The target is a bacterial DUF3368 domain-containing protein.

Target sequence: MTEPVVINASPLILLSRGDHLGLLQAFASEVWVPTPVAREIRQRGPTDITARALSTTDWLRVHPELPIPESIARRRLGAGESATLAIALEHRLTAIIDDLAGRRCAEGLGLSLRGTLGIVLAAKRRGLIPAARPILADLIAGGLYLSERVLDEALRRVDE

Starting minibinder sequence: DDLDDLFLLLDFAKEDPKSILEFALFVIKYLNDDDDDDEDDDDREVRDIILDALFREIKRDYDPEVEDQLDDEDRVEYERFIREQERIQRRRRQ

Co-folded model of the target and the binder:
Amino acid sequence: MTEPVVINASPLILLSRGDHLGLLQAFASEVWVPTPVAREIRQRGPTDITARALSTTDWLRVHPELPIPESIARRRLGAGESATLAIALEHRLTAIIDDLAGRRCAEGLGLSLRGTLGIVLAAKRRGLIPAARPILADLIAGGLYLSERVLDEALRRVDE
Amino acid sequence: DDLDDLFLLLDFAKEDPKSILEFALFVIKYLNDDDDDDEDDDDREVRDIILDALFREIKRDYDPEVEDQLDDEDRVEYERFIREQERIQRRRRQ
Repeated sequence: MTEPVVINASPLILLSRGDHLGLLQAFASEVWVPTPVAREIRQRGPTDITARALSTTDWLRVHPELPIPESIARRRLGAGESATLAIALEHRLTAIIDDLAGRRCAEGLGLSLRGTLGIVLAAKRRGLIPAARPILADLIAGGLYLSERVLDEALRRVDE
Repeated sequence: DDLDDLFLLLDFAKEDPKSILEFALFVIKYLNDDDDDDEDDDDREVRDIILDALFREIKRDYDPEVEDQLDDEDRVEYERFIREQERIQRRRRQ
């Protein structure tokens, strides 16, 4: 049993759009979705692919929002980012977050974090997927912004 | 030339000591190839976060075998990076 990870909305949305949610289970048997993140996802409507994944995937567990420490609150992040970081900080869990301001906050607090790009690359490095390129192409088509230079470097690092 | 995208690779770079060193060299070369005249306060903050995180990981997980495989140019850039980060840490203590 691995300890859980805490996920923000945008990585959850990105991974679900390409049917890549299963990659999260390489890193944790259970993924915690903070209540504000779940609310944001559910507001997308009951036919939304991410909203459906949230309701049908038993290892995505909604977790109550914790009080937001001042060290996080002063960064003026979105509700989902703040909730994700607060839970990760309290329980010393990895946060899954793509937003730059949220990642800056996590690094400043010394939190363990992963992003969507890093998850795909780690899965390839670990031999869990045969290639990162097609998954990254799906994610970019689904809204992951990544410059060509950094995409080329990412793929080079996993021998593609 | 968005530093934000380099930040996206940081968590993967922490996967092992070879990845940390290779990413540090890539970031150093990226910063040397770009003209820093356009760097604003947000770009400096991201740059400093990335370099500080890499420095901490290199100090924690130093592996001389990986460093020994560097060519002369990469070793010069690596040593410059280490000296600069040590200088920054000294200033912060004052």

All structures and binding effects described here are computational predictions, not experimental measurements.

## Round 1: positions 19 and 42

Replacing S with D at position 19 and D with P at position 42 is predicted to be inconsequential for binding, so the starting design stays. In binder helix 2, D19 turns hydrogen bonds with the target's R125 and R157 into salt bridges. The binder's D16 loses its own bridge to R125, which may cancel the gain. P42, in helix 3, gives up only a marginal contact.

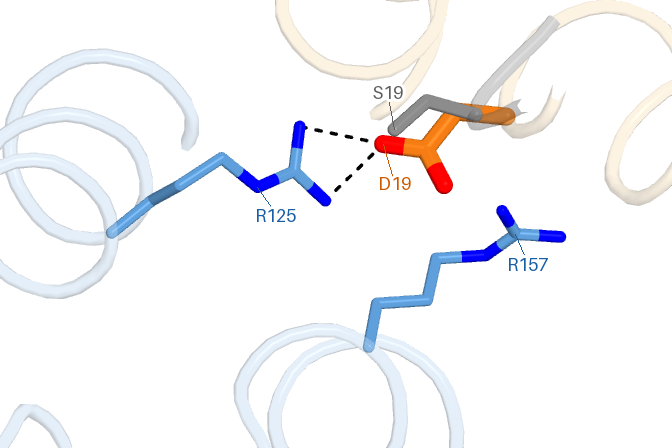
S to D at position 19 beside R125 and R157, with the old side chain gray, the new one orange and target residues blue. Dashes in these pictures mark polar contacts in a single prediction; a bond that most other predictions lack is treated as absent in the text.

## Round 2: positions 2 and 11

The variant with D to F at position 2 and D to R at position 11, both in helix 1, is a far weaker predicted binder and cannot be placed reliably on the target. Binder D2 has no lasting contact, but D11 pairs with the target's R103, rests against L113 and R114, and hydrogen-bonds to the G115 backbone. A positive charge among these arginines is the likelier cause.

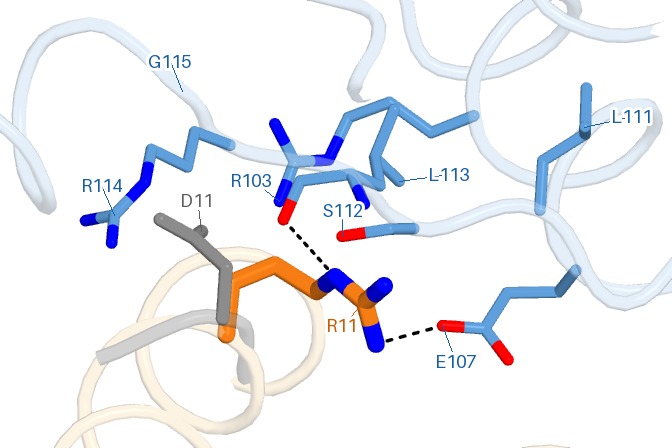
D to R at position 11, with target R103, L113, R114 and G115.

## Round 3: positions 22 and 23

Modeled here are E to R at position 22 and F to L at position 23, which appear to impair binding. Both original helix 2 residues engage the target's R157. R22 still lies against it but trades a salt bridge for like charge, while the smaller L23 leaves it and only grazes target E153. Either change could be responsible.

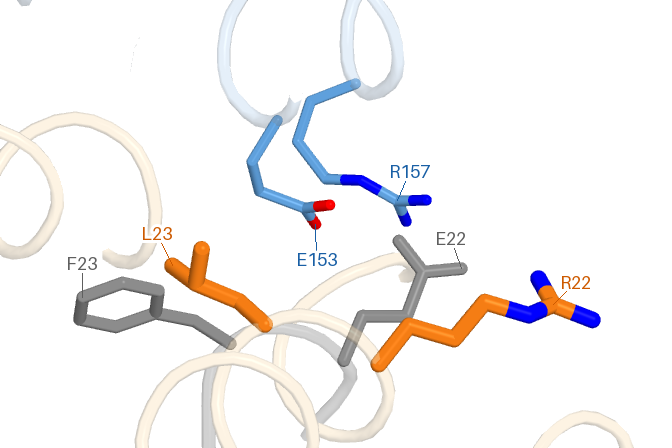
E to R at position 22 and F to L at position 23, near target E153 and R157.

## Round 4: positions 7 and 10

Consider F to L at position 7 with L to H at position 10. The pair is predicted to hurt binding. The binder's F7 ring lies across the target's L100, R103, R104 and E107, whereas L7 keeps only the backbone hydrogen bond to R103. H10 exchanges packing against E107 for a hydrogen bond, apparently too little compensation.

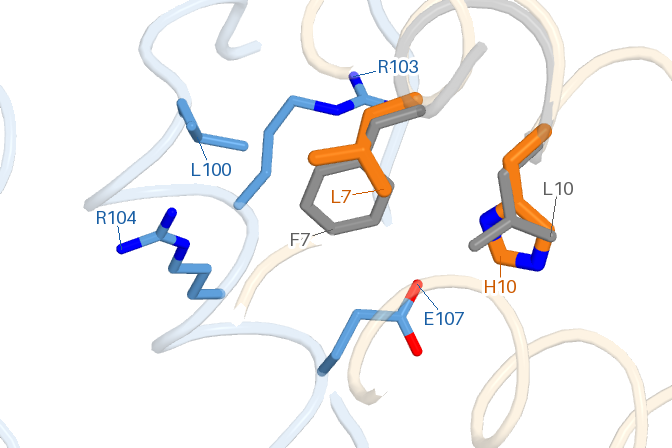
F to L at position 7 and L to H at position 10, with target L100, R103, R104 and E107.

## Round 5: positions 15 and 22

Taken together, E to V at position 15 and E to R at position 22 appear to disfavor binding in the model. Valine cannot maintain the salt bridges from helix 1 to the target's R114 and R126, and R22 again forfeits the bridge to target R157. Removing acids from so basic a surface probably explains the decline.

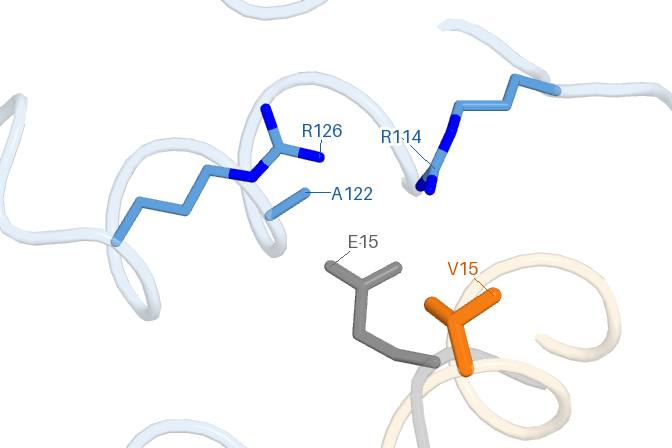
E to V at position 15, near target R114 and R126.

## Round 6: positions 8 and 46

For binding, L to W at position 8 with V to Q at position 46 is predicted to be harmful. In helix 1, W8 leaves the target's R103 for D98, L117, L144, L146 and V150; in helix 3, Q46 settles against target R104. Yet binder D5, F7 and L9 each lose a contact, suggesting that the bulky ring displaces its neighbors.

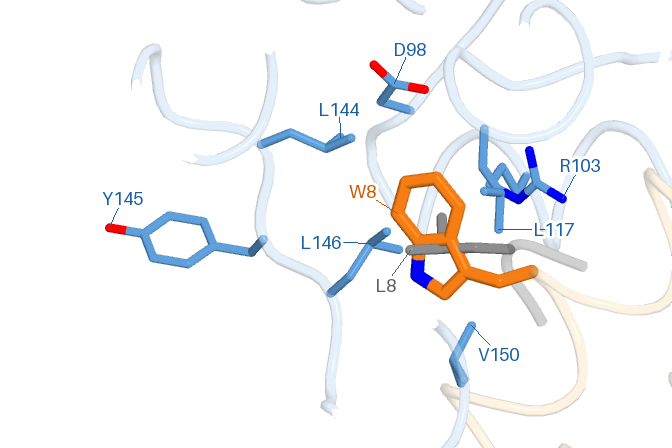
L to W at position 8, with target D98, R103, L117, L144, L146 and V150.

## Round 7: positions 9 and 23

The variant with L to V at position 9 and F to W at position 23 is a weaker predicted binder than the best design so far. Binder L9 fits among the target's L117, V150, E153 and A154, but the shorter valine scarcely reaches V150. W23 adds target E153 and A154 to its R157 contact, seemingly without making up the loss.

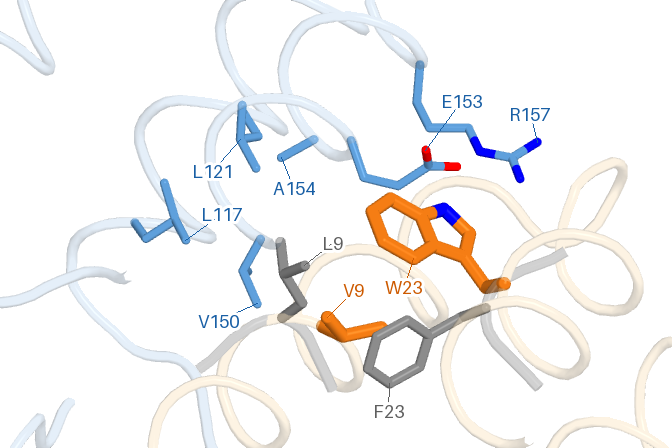
L to V at position 9 and F to W at position 23, with target L117, V150, E153, A154 and R157.

## Round 8: positions 4 and 6

Modeled next are D to V at position 4 and L to Y at position 6, which appear to enhance binding. Both are carried forward. In helix 1, L6 touches only the target's V150, while Y6 also covers R149 and E153. V4 gives up contact with target L100, and binder D5 loses its hydrogen bonds to target S147. The broader aromatic surface is a plausible source of the gain, though it is not tested alone.

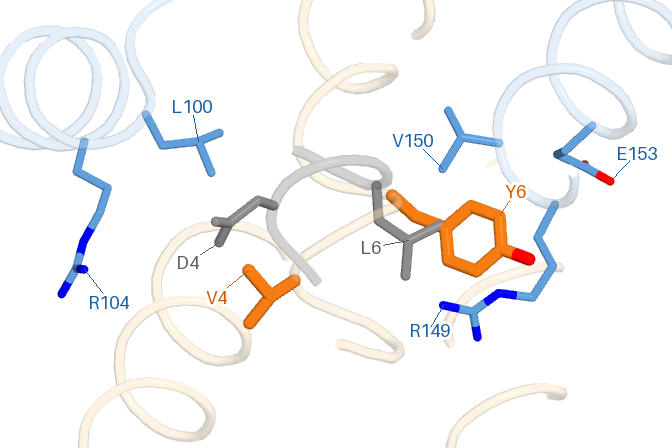
L to Y at position 6 and D to V at position 4, with target L100, R149, V150 and E153.

## Round 9: positions 13 and 41

Consider A to V at position 13 with D to E at position 41. These are predicted to hurt binding. V13, in helix 1, just brushes the target's R157, and neither acid at position 41, in helix 3, holds a target contact. The contacts do not explain this result.

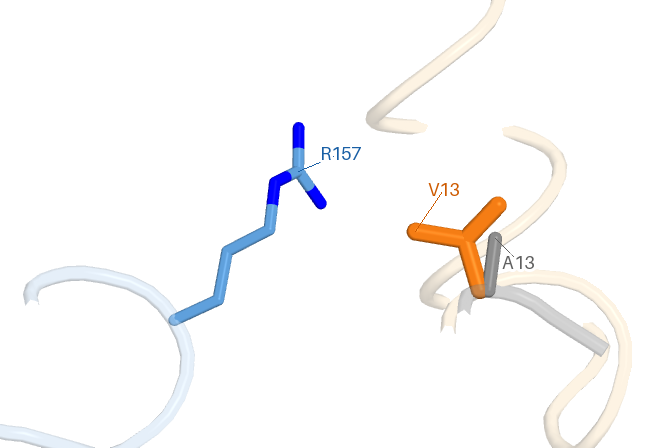
A to V at position 13, near target R157.

## Round 10: positions 19 and 22

Together, S to D at position 19 and E to M at position 22 appear to disfavor binding in the model. D19 bridges to the target's R125 and, as before, binder D16 loses that partner. M22 skims target R157, much as E22 now does, but removes a negative charge near these arginines, which may matter.

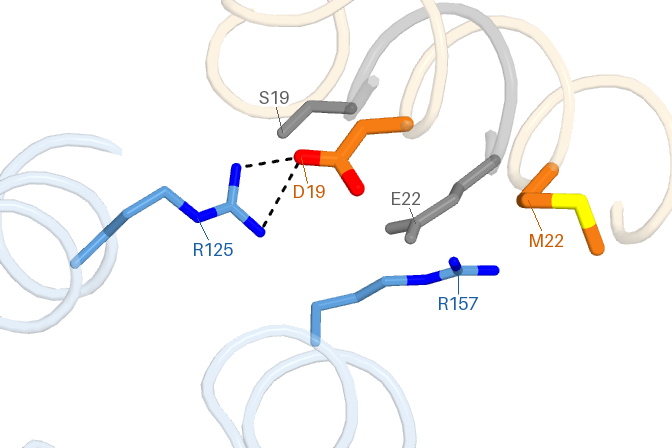
S to D at position 19 and E to M at position 22, near target R125 and R157.

## Round 11: positions 41 and 49

For binding, D to E at position 41 with I to R at position 49 is predicted to be very harmful, leaving no dependable bound arrangement. Binder D41 has no stable contact to lose, whereas I49 in helix 3 rests against the target's R104 and E107. A long, positive side chain probably suits this spot poorly.

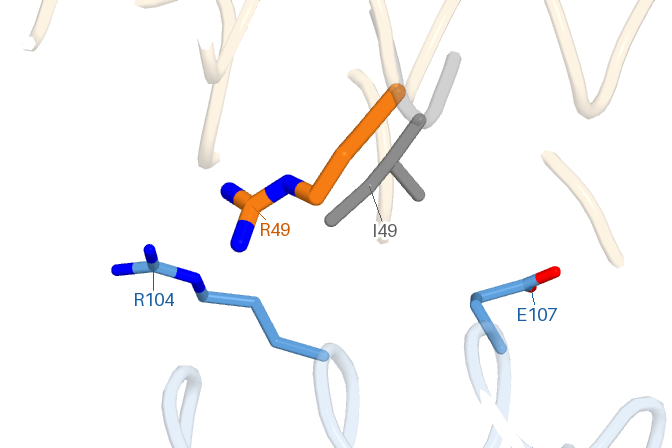
I to R at position 49 near target R104 and E107, with the variant laid onto the earlier design's pose.

## Round 12: positions 30 and 49

The variant with Y to I at position 30 and I to R at position 49 is a weaker predicted binder. I30, in helix 2, loses only a faint contact with the target's R149. R49 abandons the packing against target R104 and E107 and approaches target R75, so repulsion may contribute both here and in the previous round.

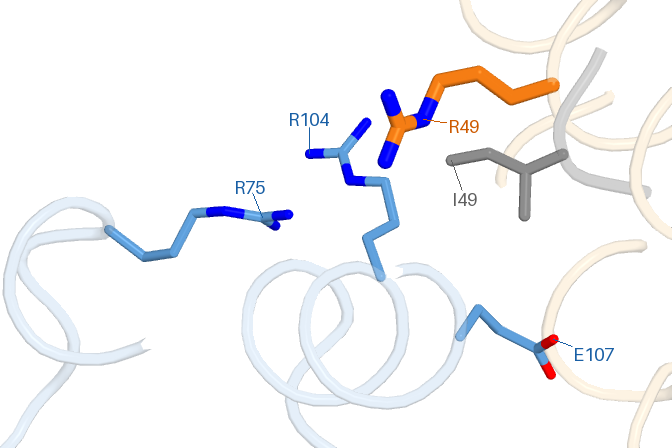
I to R at position 49, with target R75, R104 and E107.

## Round 13: positions 7 and 42

Modeled here are F to W at position 7 and D to P at position 42, which appear to impair binding. W7 keeps the target's R104 and E107 and the backbone bond to R103, but no longer packs against L100 or R103. P42 loses a slight contact with R104. With round 4, this suggests that phenylalanine fits better than a smaller or larger side chain.

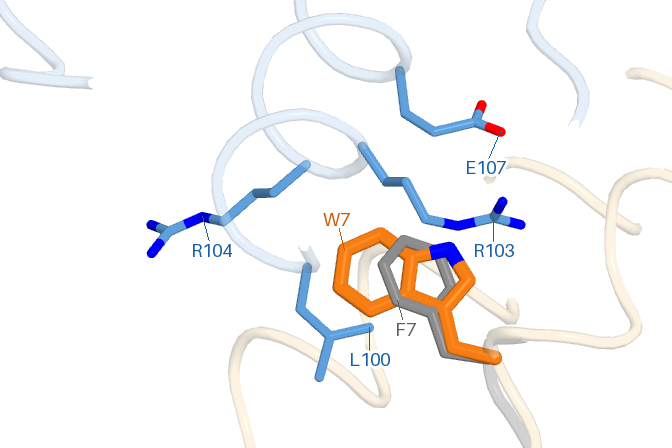
F to W at position 7, with target L100, R103, R104 and E107.

## Round 14: positions 9 and 19

Consider L to M at position 9 with S to A at position 19. They are predicted to hurt binding badly, and no trustworthy complex emerges. Flexible methionine may fit the patch around the target's L117, V150 and A154 less snugly than leucine, and alanine lacks the hydroxyl that bonds to target R125. Their effects cannot be separated.

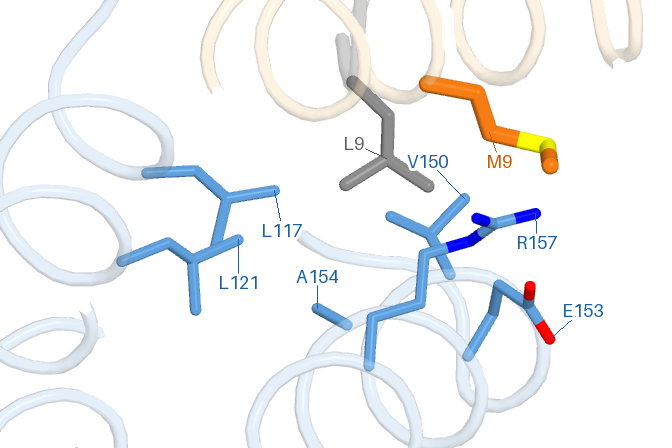
L to M at position 9, with target L117, V150, E153 and A154.

## Round 15: positions 4 and 30

Taken together, V to A at position 4 and Y to I at position 30 appear to favor binding in the model, and both are carried forward. Neither new residue holds a target contact, although binder E22 gains a salt bridge to the target's R125. The contacts offer no clear explanation. Since I30 is tolerated here, R49 looks the likelier culprit in round 12.

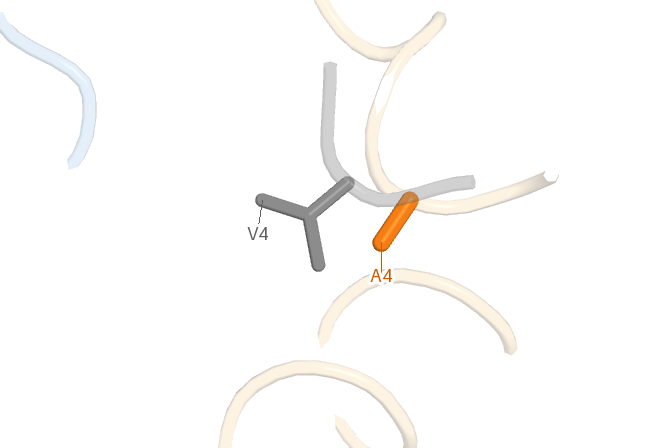
V to A at position 4, with no target residue close enough to draw.

## Round 16: positions 6 and 22

For binding, Y to L at position 6 with E to P at position 22 is predicted to be very harmful. L6 retreats from the target's R149 and E153 to V150 alone, consistent with tyrosine helping in round 8. However, P22 also removes the bridge to target R125 and may distort binder helix 2.

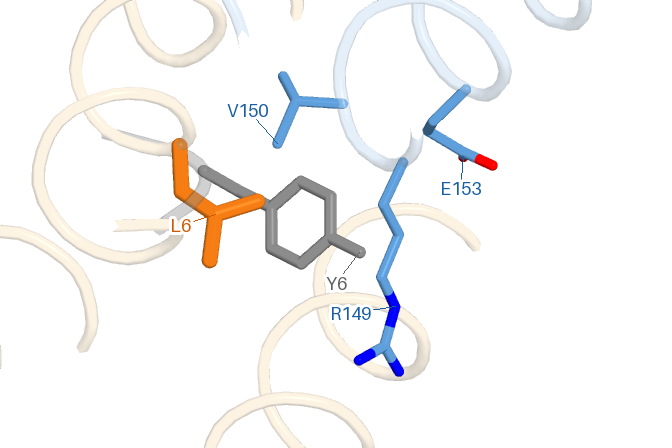
Y to L at position 6, with target R149, V150 and E153.

## Round 17: positions 19 and 45

The variant with S to D at position 19 and E to D at position 45 is a far weaker predicted binder. D19 again bridges to the target's R125, but the shorter D45 in helix 3 loses its bridge to target R104. Because D19 was part of a neutral pair in round 1, suspicion falls on D45, though the design has since changed.

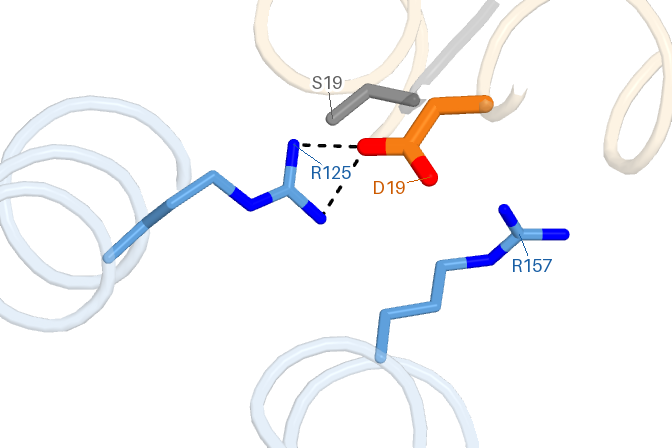
S to D at position 19, near target R125 and R157.

## What the target favors

The best design overall comes from round 15. It differs from the start by D to A at position 4, L to Y at position 6 and Y to I at position 30, and is predicted to bind far better, with a confidently modeled interface.

Final sequence: DDLADYFLLLDFAKEDPKSILEFALFVIKILNDDDDDDEDDDDREVRDIILDALFREIKRDYDPEVEDQLDDEDRVEYERFIREQERIQRRRRQ

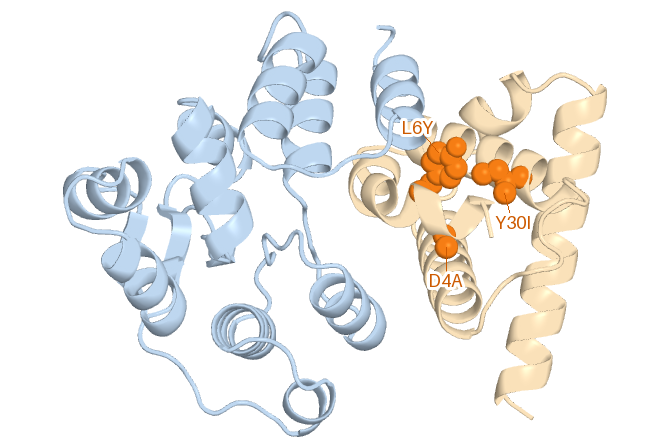
The final complex, with the target pale blue, the binder pale orange and side chains that differ from the start as orange spheres.

Replacements were tested in pairs, so preferences at single positions are inferences. The predictions favor close nonpolar packing along binder helix 1: Y6 over the target's R149, V150 and E153, F7 over R103, R104 and E107, and leucines at positions 8 and 9. Binder F12, never varied, covers the target's L121, A122, R125 and V158, while F23 rests on target R157 and I49 on target R104 and E107.

Around this packing, the predictions favor acids facing the target's arginines: binder D11 at R103, E15 at R114 and R126, D16 and E22 at R125, and the full reach of E45 at R104. Serine suffices at binder position 19, where aspartate never brings a predicted gain. They argue against arginine at binder positions 11, 22 and 49, tryptophan at 7 or 8, proline at 22, and smaller side chains at 6, 7 or 9.